The site on the alphaproteobacterial mono-oxygenase ydhR posed a mixed chemical problem: a binder had to cover aliphatic and aromatic side chains, mostly on helices, while accommodating the acidic and basic groups among them. All structures and outcomes here were predicted by a model rather than measured, and real binding may differ.

Target sequence: MIIALVQIPRSPKPPAEAAIKGGLASAPIYREVKGLISKHYLNGEAGGGGVYMFDTAENAQAWFNDEWPAWMESRFGTRPTLTIYDCHVVVDNVAGEVRVDGEPAELPA

Starting minibinder, 74 residues: SIKEEIIEIGEQDKDALFEFLFSQFDGVPPSAKKNFDKKSDTFRLIMKNALELIADEYGLTDEEVEELLEFAMS

The two are predicted to dock like this:
């Protein structure tokens, strides 16, 4: 599993209502992105962004390709940061499980 | 006007119009449009959502949004 952290430097933090509307507007796109497990839309005083979980590095790189940084810079007038992490261990209290590389795992005794 | 600009873009190049509309979404590169069948209901919804974001910023009416959507999808 892969985490991609996108951070977009601060513009005025939108109100929650506007952030929700903007996120819901783009959601149909992200529901069709190959290998995207989840996206958390970020709305903070330090800026916006997203936390993306992908199944593979290949699928993450297909989305965050060579044109992506230039596109983001033109859109926001500032340079976003993109940081990629291996994500091996997930605690998911909604599903009630711990996963290792996407598979349910038992905790060590 | 933004309505006239949208029509002008689309009259010259519909692919450029789709790129412009995809540009309304944070974090979505223009290449994302290649993942969608332009005849699909999902693509129409994406185009409508983009026009609604423009409408909120520039003051387009719901009727103008529908007019522009039909133009884009024509």
């Amino acid at each position: 599993m892969i985490i991609a952290l996108v951070q977009i430097p601060r513009s005025p933090k939108p109100p929650a209502e506007a952030a929700i509307k903007g996120g819901l507007a783009s959601a149909p796109i992200y529901r069709e992105v190959k290998g995207l497990i989840s996206k958390h839309y970020l709305n903070g005083e330090a800026g916006g962004g997203g936390v993306y979980m992908f199944d593979t590095a290949e699928n993450a790189q297909a989305w965050f390709n060579d044109e992506w940084p230039a596109w983001m810079e033109s859109r926001f007038g500032t340079r976003p940061t993109l940081t990629i992490y291996d994500c091996h261990v997930v605690v998911d209290n909604v599903a009630g499980e711990v996963r290792v590389d996407g598979e349910p795992a038992e905790l060590p005794a | 006007s933004i309505k006239e600009e949208i029509i002008e873009i689309g009259e010259q190049d519909k692919d450029a119009l789709f790129e412009f509309l995809f540009s309304q979404f944070d974090g979505v590169p223009p290449s994302a449009k290649k993942n969608f069948d332009k005849k699909s209901d999902t693509f129409r919804l994406i185009m409508k959502n983009a026009l609604e974001l423009i409408a909120d910023e520039y003051g387009l009416t719901d009727e103008e949004v529908e007019e522009l959507l039909e133009f884009a999808m024509s």

The binder loop spanning residues 25–29 ran across target Ile29, Tyr30, Trp63 and Trp68, while helix 4 lay along target Lys21, Ala25 and Pro28. Each variant was built from and compared with the best design so far, called the template.

## Variant 1: positions 31 and 36

S31K/F36S ranked lower than the starting design. Binder Lys31 replaced a hydrogen bond to target Glu67 with a salt bridge, but Ser36 lost the phenylalanine's packing against target Ile29 and Glu32. The new charge pair may not have repaid that lost cover.

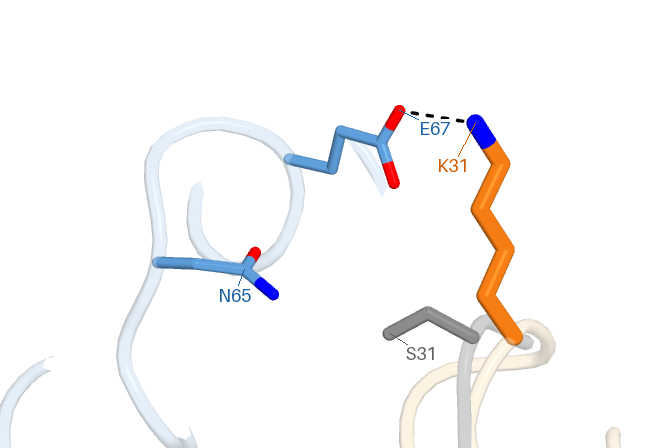
S31K near target Asn65 and Glu67, with the old side chain gray, the new one orange and target residues blue. The close-ups each come from a single predicted structure, whose polar contacts are dashed; the discussion ignores those that don't recur across predictions.

## Variant 2: two tyrosines

D26Y/F36Y was expected to be a weaker binder. Binder Tyr26 reached target Ile8 and Met72 but gave up the salt bridge to Arg75, and the loop's backbone hydrogen bonds to target Tyr30 disappeared. Binder Tyr36 kept its packing and added a hydrogen bond, making position 26 the likelier cause.

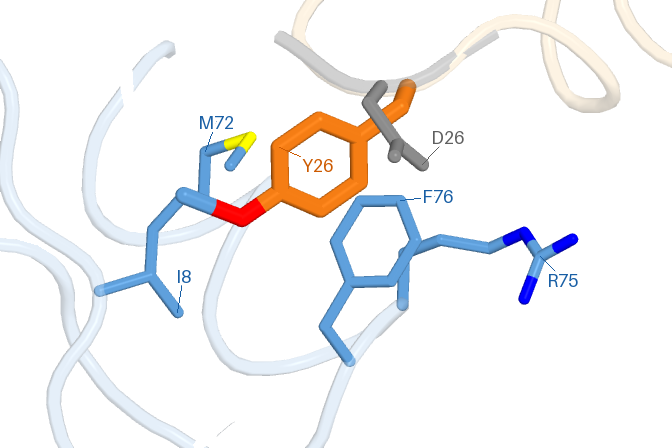
D26Y among target Ile8, Met72, Arg75 and Phe76.

## Variant 3: positions 27 and 28

G27A/V28L ranked lower. Binder Leu28 kept valine's partners, but Ala27 traded glycine's backbone hydrogen bond to target Tyr30 for glancing contacts, and neighbouring Asp26 lost its salt bridge. Glycine permits backbone angles that other residues resist, so even a methyl group may have distorted the loop.

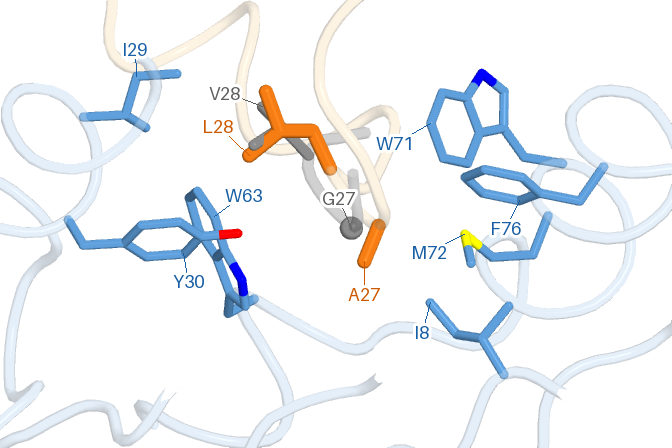
G27A/V28L with target residues including Ile29, Tyr30 and Met72.

## Variant 4: positions 27, 28 and 53

G27L/V28Y/L53R ranked far lower, and the model could not place the binder reliably. Larger side chains might have crowded the loop against target Tyr30, and arginine put a charge where binder Leu53 had covered target Ala25, but neither idea could be checked.

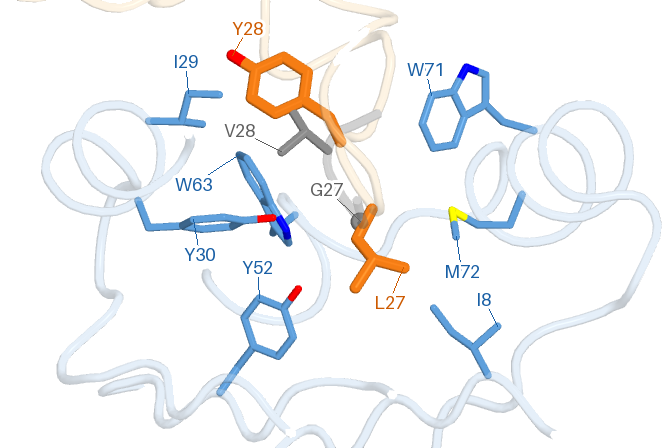
G27L/V28Y with target residues including Ile29, Tyr30 and Tyr52.

## Variant 5: positions 22, 23 and 25

F22Y/S23D/F25W was expected to bind much more weakly. Both binder phenylalanines had rested on target Ile29, and the backbone of binder Ser23 had hydrogen-bonded to target Arg75. The new arrangement was too uncertain to implicate any one mutation.

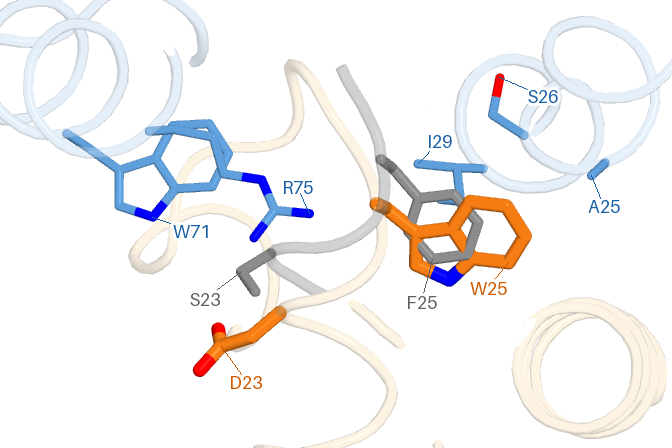
F25W and S23D with target Ala25, Ser26, Ile29, Trp71 and Arg75.

## Variant 6: positions 36 and 46

F36A/I46F ranked far below the template, with no dependable binding geometry. Binder Phe36 and Ile46 had both touched target Ile29, so removing one ring and adding another elsewhere could have left a gap on one side and crowding on the other.

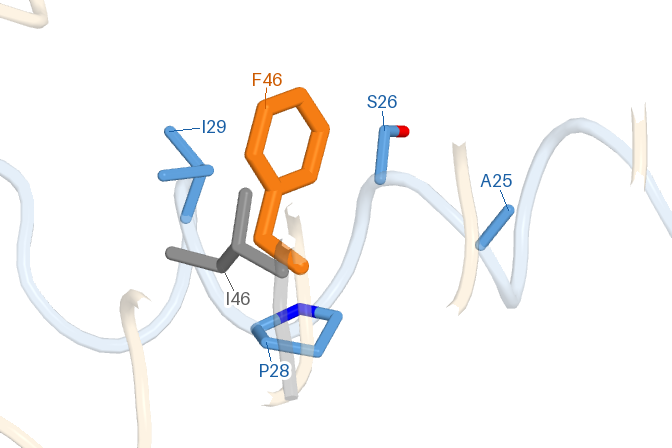
I46F beside target Ala25, Ser26, Pro28 and Ile29.

## Variant 7: positions 29 and 35

P29L/N35Q also ranked far lower, and its docking was unresolved. Binder Pro29 had sat against target Trp63 and Trp68, whereas binder Asn35 had only grazed the surface. Leucine was perhaps too large for the space beside the tryptophans.

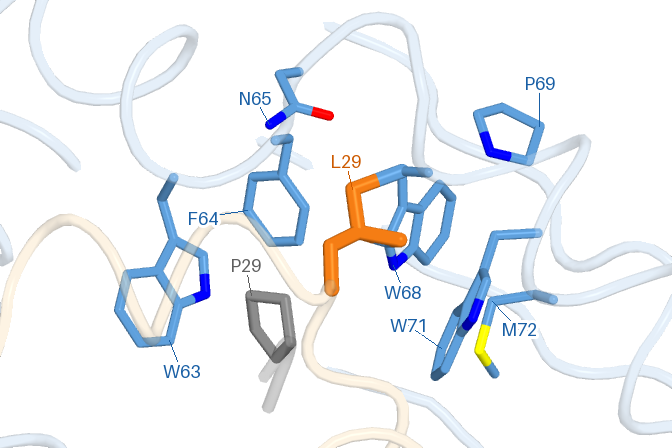
P29L with target residues including Trp63, Trp68 and Trp71.

## Variant 8: positions 29 and 45

P29A/L45E ranked higher and became the template. Binder Ala29 met target Trp68 and Trp71 instead of proline's Trp63 and Trp68, while binder Val28 picked up target Trp63. Binder Glu45 still leaned on target Pro28, now joined by binder Ile46. A small residue without proline's constraint may have let the loop settle, though neither mutation was tested alone.

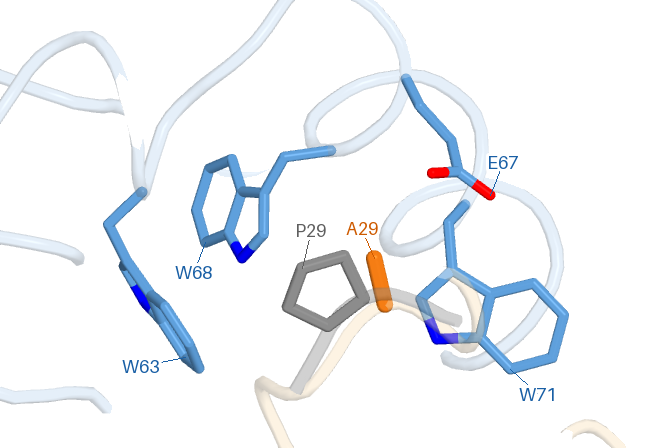
P29A among target Trp63, Glu67, Trp68 and Trp71.

## Variant 9: positions 13 and 23

D13N/S23E was expected to be a much weaker binder. Binder position 13 made no lasting target contact before or after, and Glu23 retained the backbone hydrogen bond to target Arg75. Packing was lost between position 23 and target Trp71, and between binder Val28 and target Trp63, but this hardly explained so large a drop.

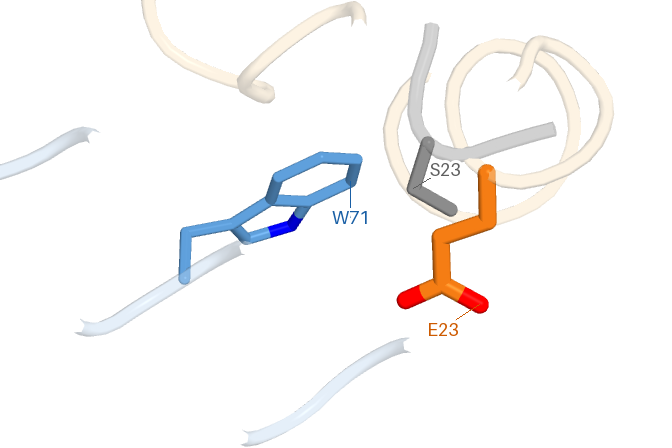
S23E beside target Trp71.

## Variant 10: positions 23 and 33

S23E/K33F ranked higher, and both mutations were carried forward. Binder Glu23 kept serine's contacts with target Trp71 and Arg75, while Phe33, like the lysine before it, had no stable partner on the target. The contacts left the gain unexplained, but glutamate was evidently tolerable, casting suspicion on D13N in the previous variant.

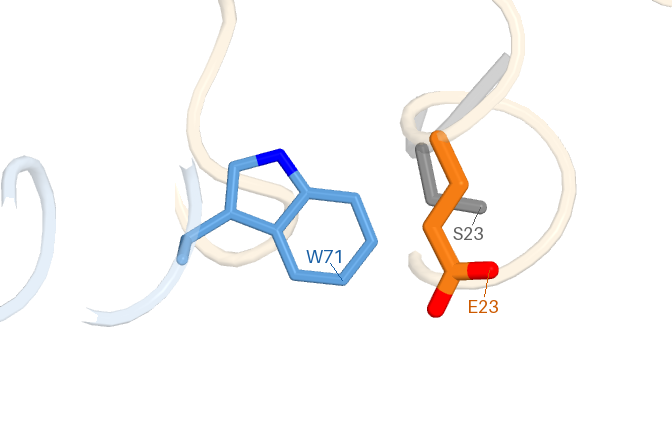
S23E next to target Trp71.

## Variant 11: positions 8, 22 and 35

E8S/F22W/N35Q was expected to be a stronger binder and became the template. Binder Ser8 stayed outside the interface, Trp22 kept the contact with target Ile29, and binder Gln35 brushed target Ala62 and Asn65 as well as Trp63. Elsewhere, binder Phe36, Thr42 and Leu53 gained packing on target Trp63, Pro28 and Lys21 respectively, suggesting a closer overall fit.

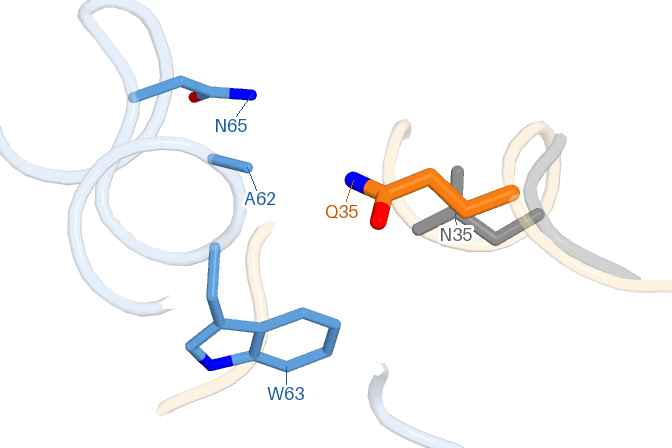
N35Q near target Ala62, Trp63 and Asn65.

## Variant 12: positions 25 and 26

F25L/D26M ranked far lower. Binder Phe25 had spanned target Ala25, Ser26 and Ile29, but leucine reached only the alanine. Binder Met26 still touched target Phe76 but could not form the salt bridge to Arg75. Either loss could have mattered.

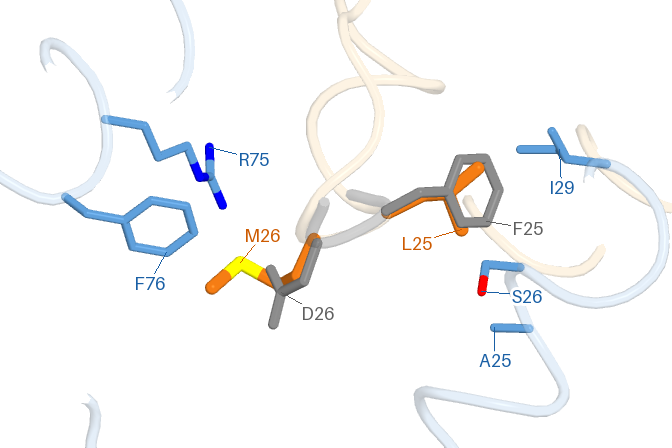
F25L/D26M with target Ala25, Ser26, Ile29, Arg75 and Phe76.

## Variant 13: positions 25 and 29

Much weaker binding was expected for F25I/A29G. Binder Ile25 retained the ring's partners, but Gly29 lost target Trp68 and merely skimmed Trp71. The backbone hydrogen bond of binder Gly27 also switched from target Trp68 to Tyr30, so alanine's methyl group may have helped position the loop.

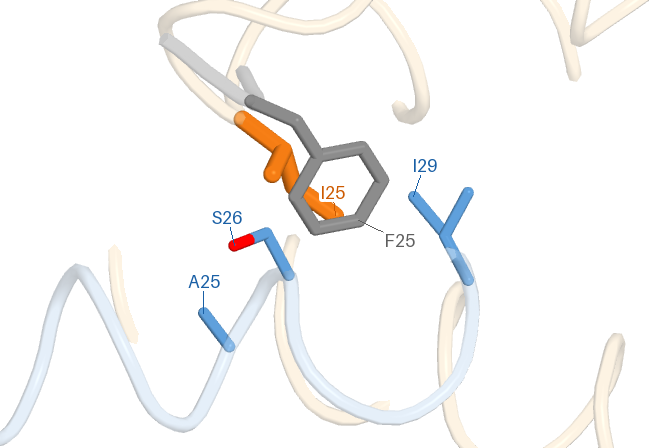
F25I against target Ala25, Ser26 and Ile29.

## Variant 14: positions 26 and 46

D26R/I46L fell far lower in the ranking. Binder Leu46 preserved the contacts with target Pro28 and Ile29, but binder Arg26 put a positive charge beside target Arg75. Turning a salt bridge into a repulsion was the most plausible cost.

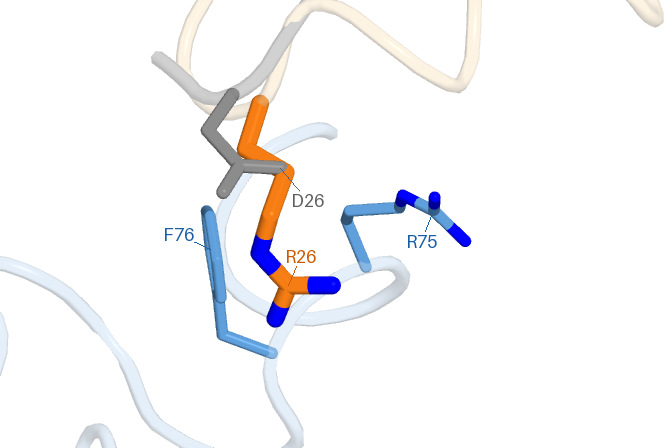
D26R beside target Arg75 and Phe76.

## Variant 15: two serines

E23S/N49S ranked lower. Binder Ser23 rested on target Trp71, which glutamate only grazed in this template. Binder Ser49 kept the hydrogen bond to the backbone of target Ala25 but lost asparagine's packing there. Binder Thr42 and Leu53 also shed contacts, suggesting a looser helix 4.

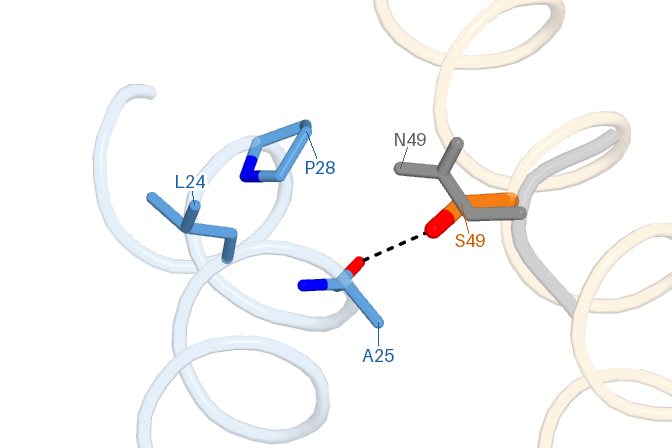
N49S near target Leu24, Ala25 and Pro28.

## Variant 16: positions 22, 29 and 35

W22F/A29P/Q35N, all returns to starting residues, ranked far lower. Binder Phe22 still covered target Ile29, but binder Asn35 lost its light contacts and Pro29 exchanged target Trp68 for Trp63. Hydrogen bonds from binder Gly27 to target Trp68 and from binder Ser31 to target Glu67 vanished, consistent with a shifted loop.

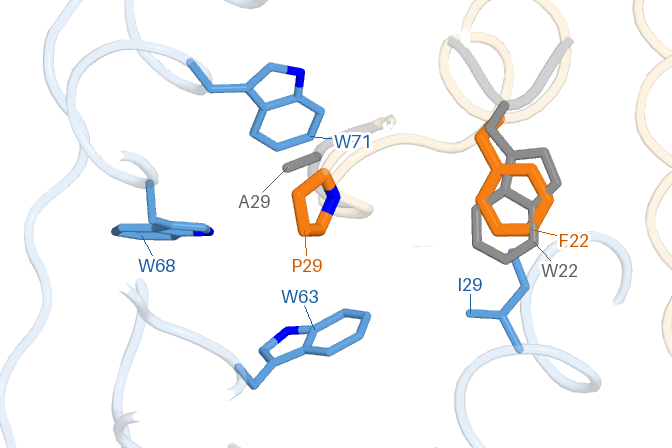
A29P and W22F with target Ile29, Trp63, Trp68 and Trp71.

## Variant 17: positions 32 and 36

A32I/F36R was expected to be a far weaker binder. Binder Ile32 stayed on target Trp63, while binder Arg36 lost that tryptophan but gained a salt bridge to target Glu32 and a hydrogen bond to the backbone of target Ile29. The contacts did not readily explain the fall; desolvating arginine or accommodating isoleucine may have been costly.

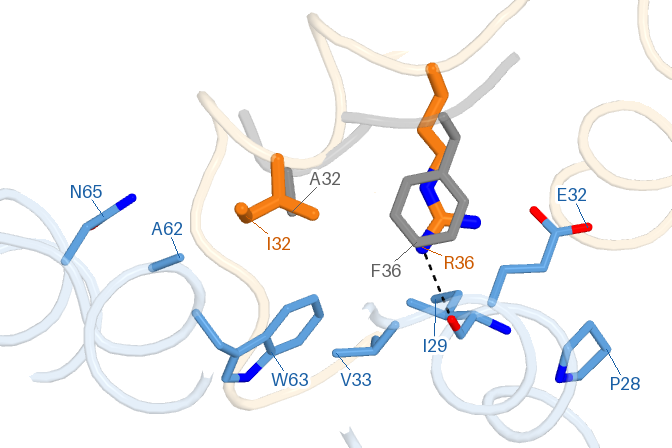
A32I/F36R with target residues including Ile29, Glu32 and Trp63.

## Variant 18: positions 11 and 29

E11I/A29P ranked far lower. Binder position 11 remained outside the interface, while Pro29 touched target Trp63 instead of Trp71, and binder Phe36 lost its own contact with target Trp63. This second setback with proline strengthened the case for alanine, although E11I could have affected the binder's fold.

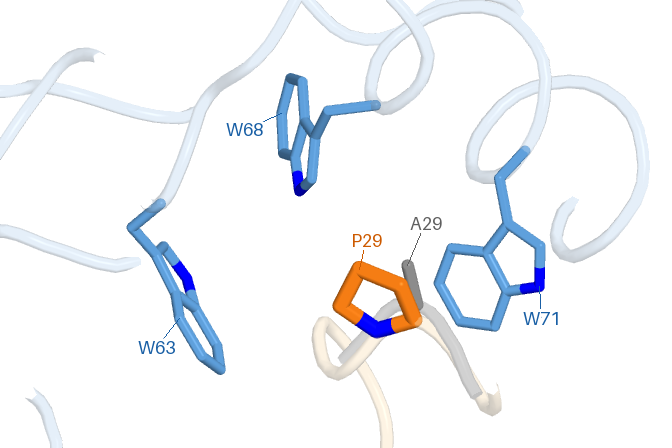
A29P among target Trp63, Trp68 and Trp71.

## Variant 19: positions 26 and 36

D26Q/F36M ranked far below the template. Binder Gln26 kept target Phe76 but, being neutral, lost the salt bridge to Arg75. Binder Met36 held none of the ring's contacts with target Ile29, Glu32 and Trp63, suggesting that hydrophobicity alone was insufficient there.

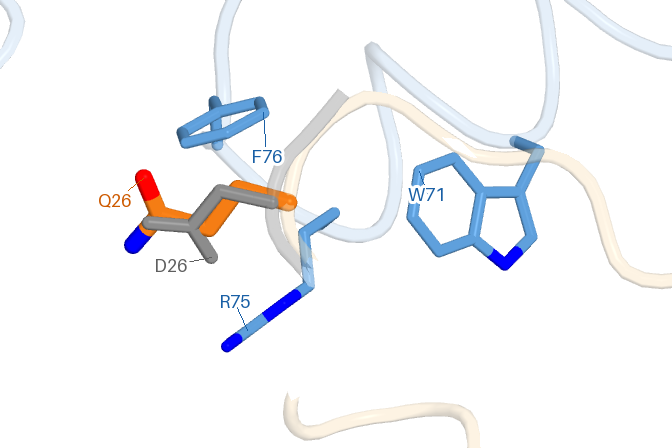
D26Q near target Trp71, Arg75 and Phe76.

## What the predictions favored

The best design was variant 11, which carried E8S/F22W/S23E/P29A/K33F/N35Q/L45E. It ranked far higher than the start, and its interface was predicted with confidence.

Final sequence: SIKEEIISIGEQDKDALFEFLWEQFDGVAPSAFKQFDKKSDTFREIMKNALELIADEYGLTDEEVEELLEFAMS

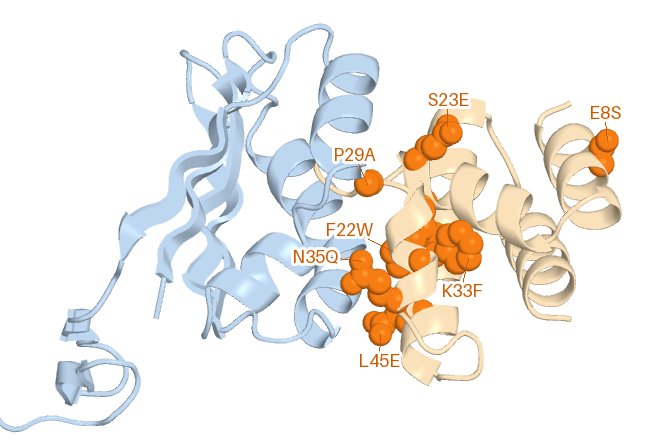
The final complex, with the target pale blue, the binder pale orange and side chains that differ from the start as orange spheres.

The predictions favored hydrophobic cover around target Ile29, supplied by binder Trp22, Phe25, Val28, Phe36 and Ile46, with Val28 and Phe36 also reaching target Trp63. Beside the target's tryptophans they preferred small binder residues: Gly27 for its backbone hydrogen bond, and Ala29 and Ala32 for close packing. Polar partners completed the interface, pairing binder Asp26 with target Arg75, binder Ser31 with target Glu67, binder Asn49 with the backbone of target Ala25, and the untested binder Asp56 with target Lys21.

Because mutations always came in groups, each preference remained an inference. In the binder, the predictions argued against neutralizing or reversing the charge at 26, enlarging 27 and 28, placing proline, leucine or glycine at 29, and replacing the phenylalanines at 25 and 36, even in exchange for a new salt bridge.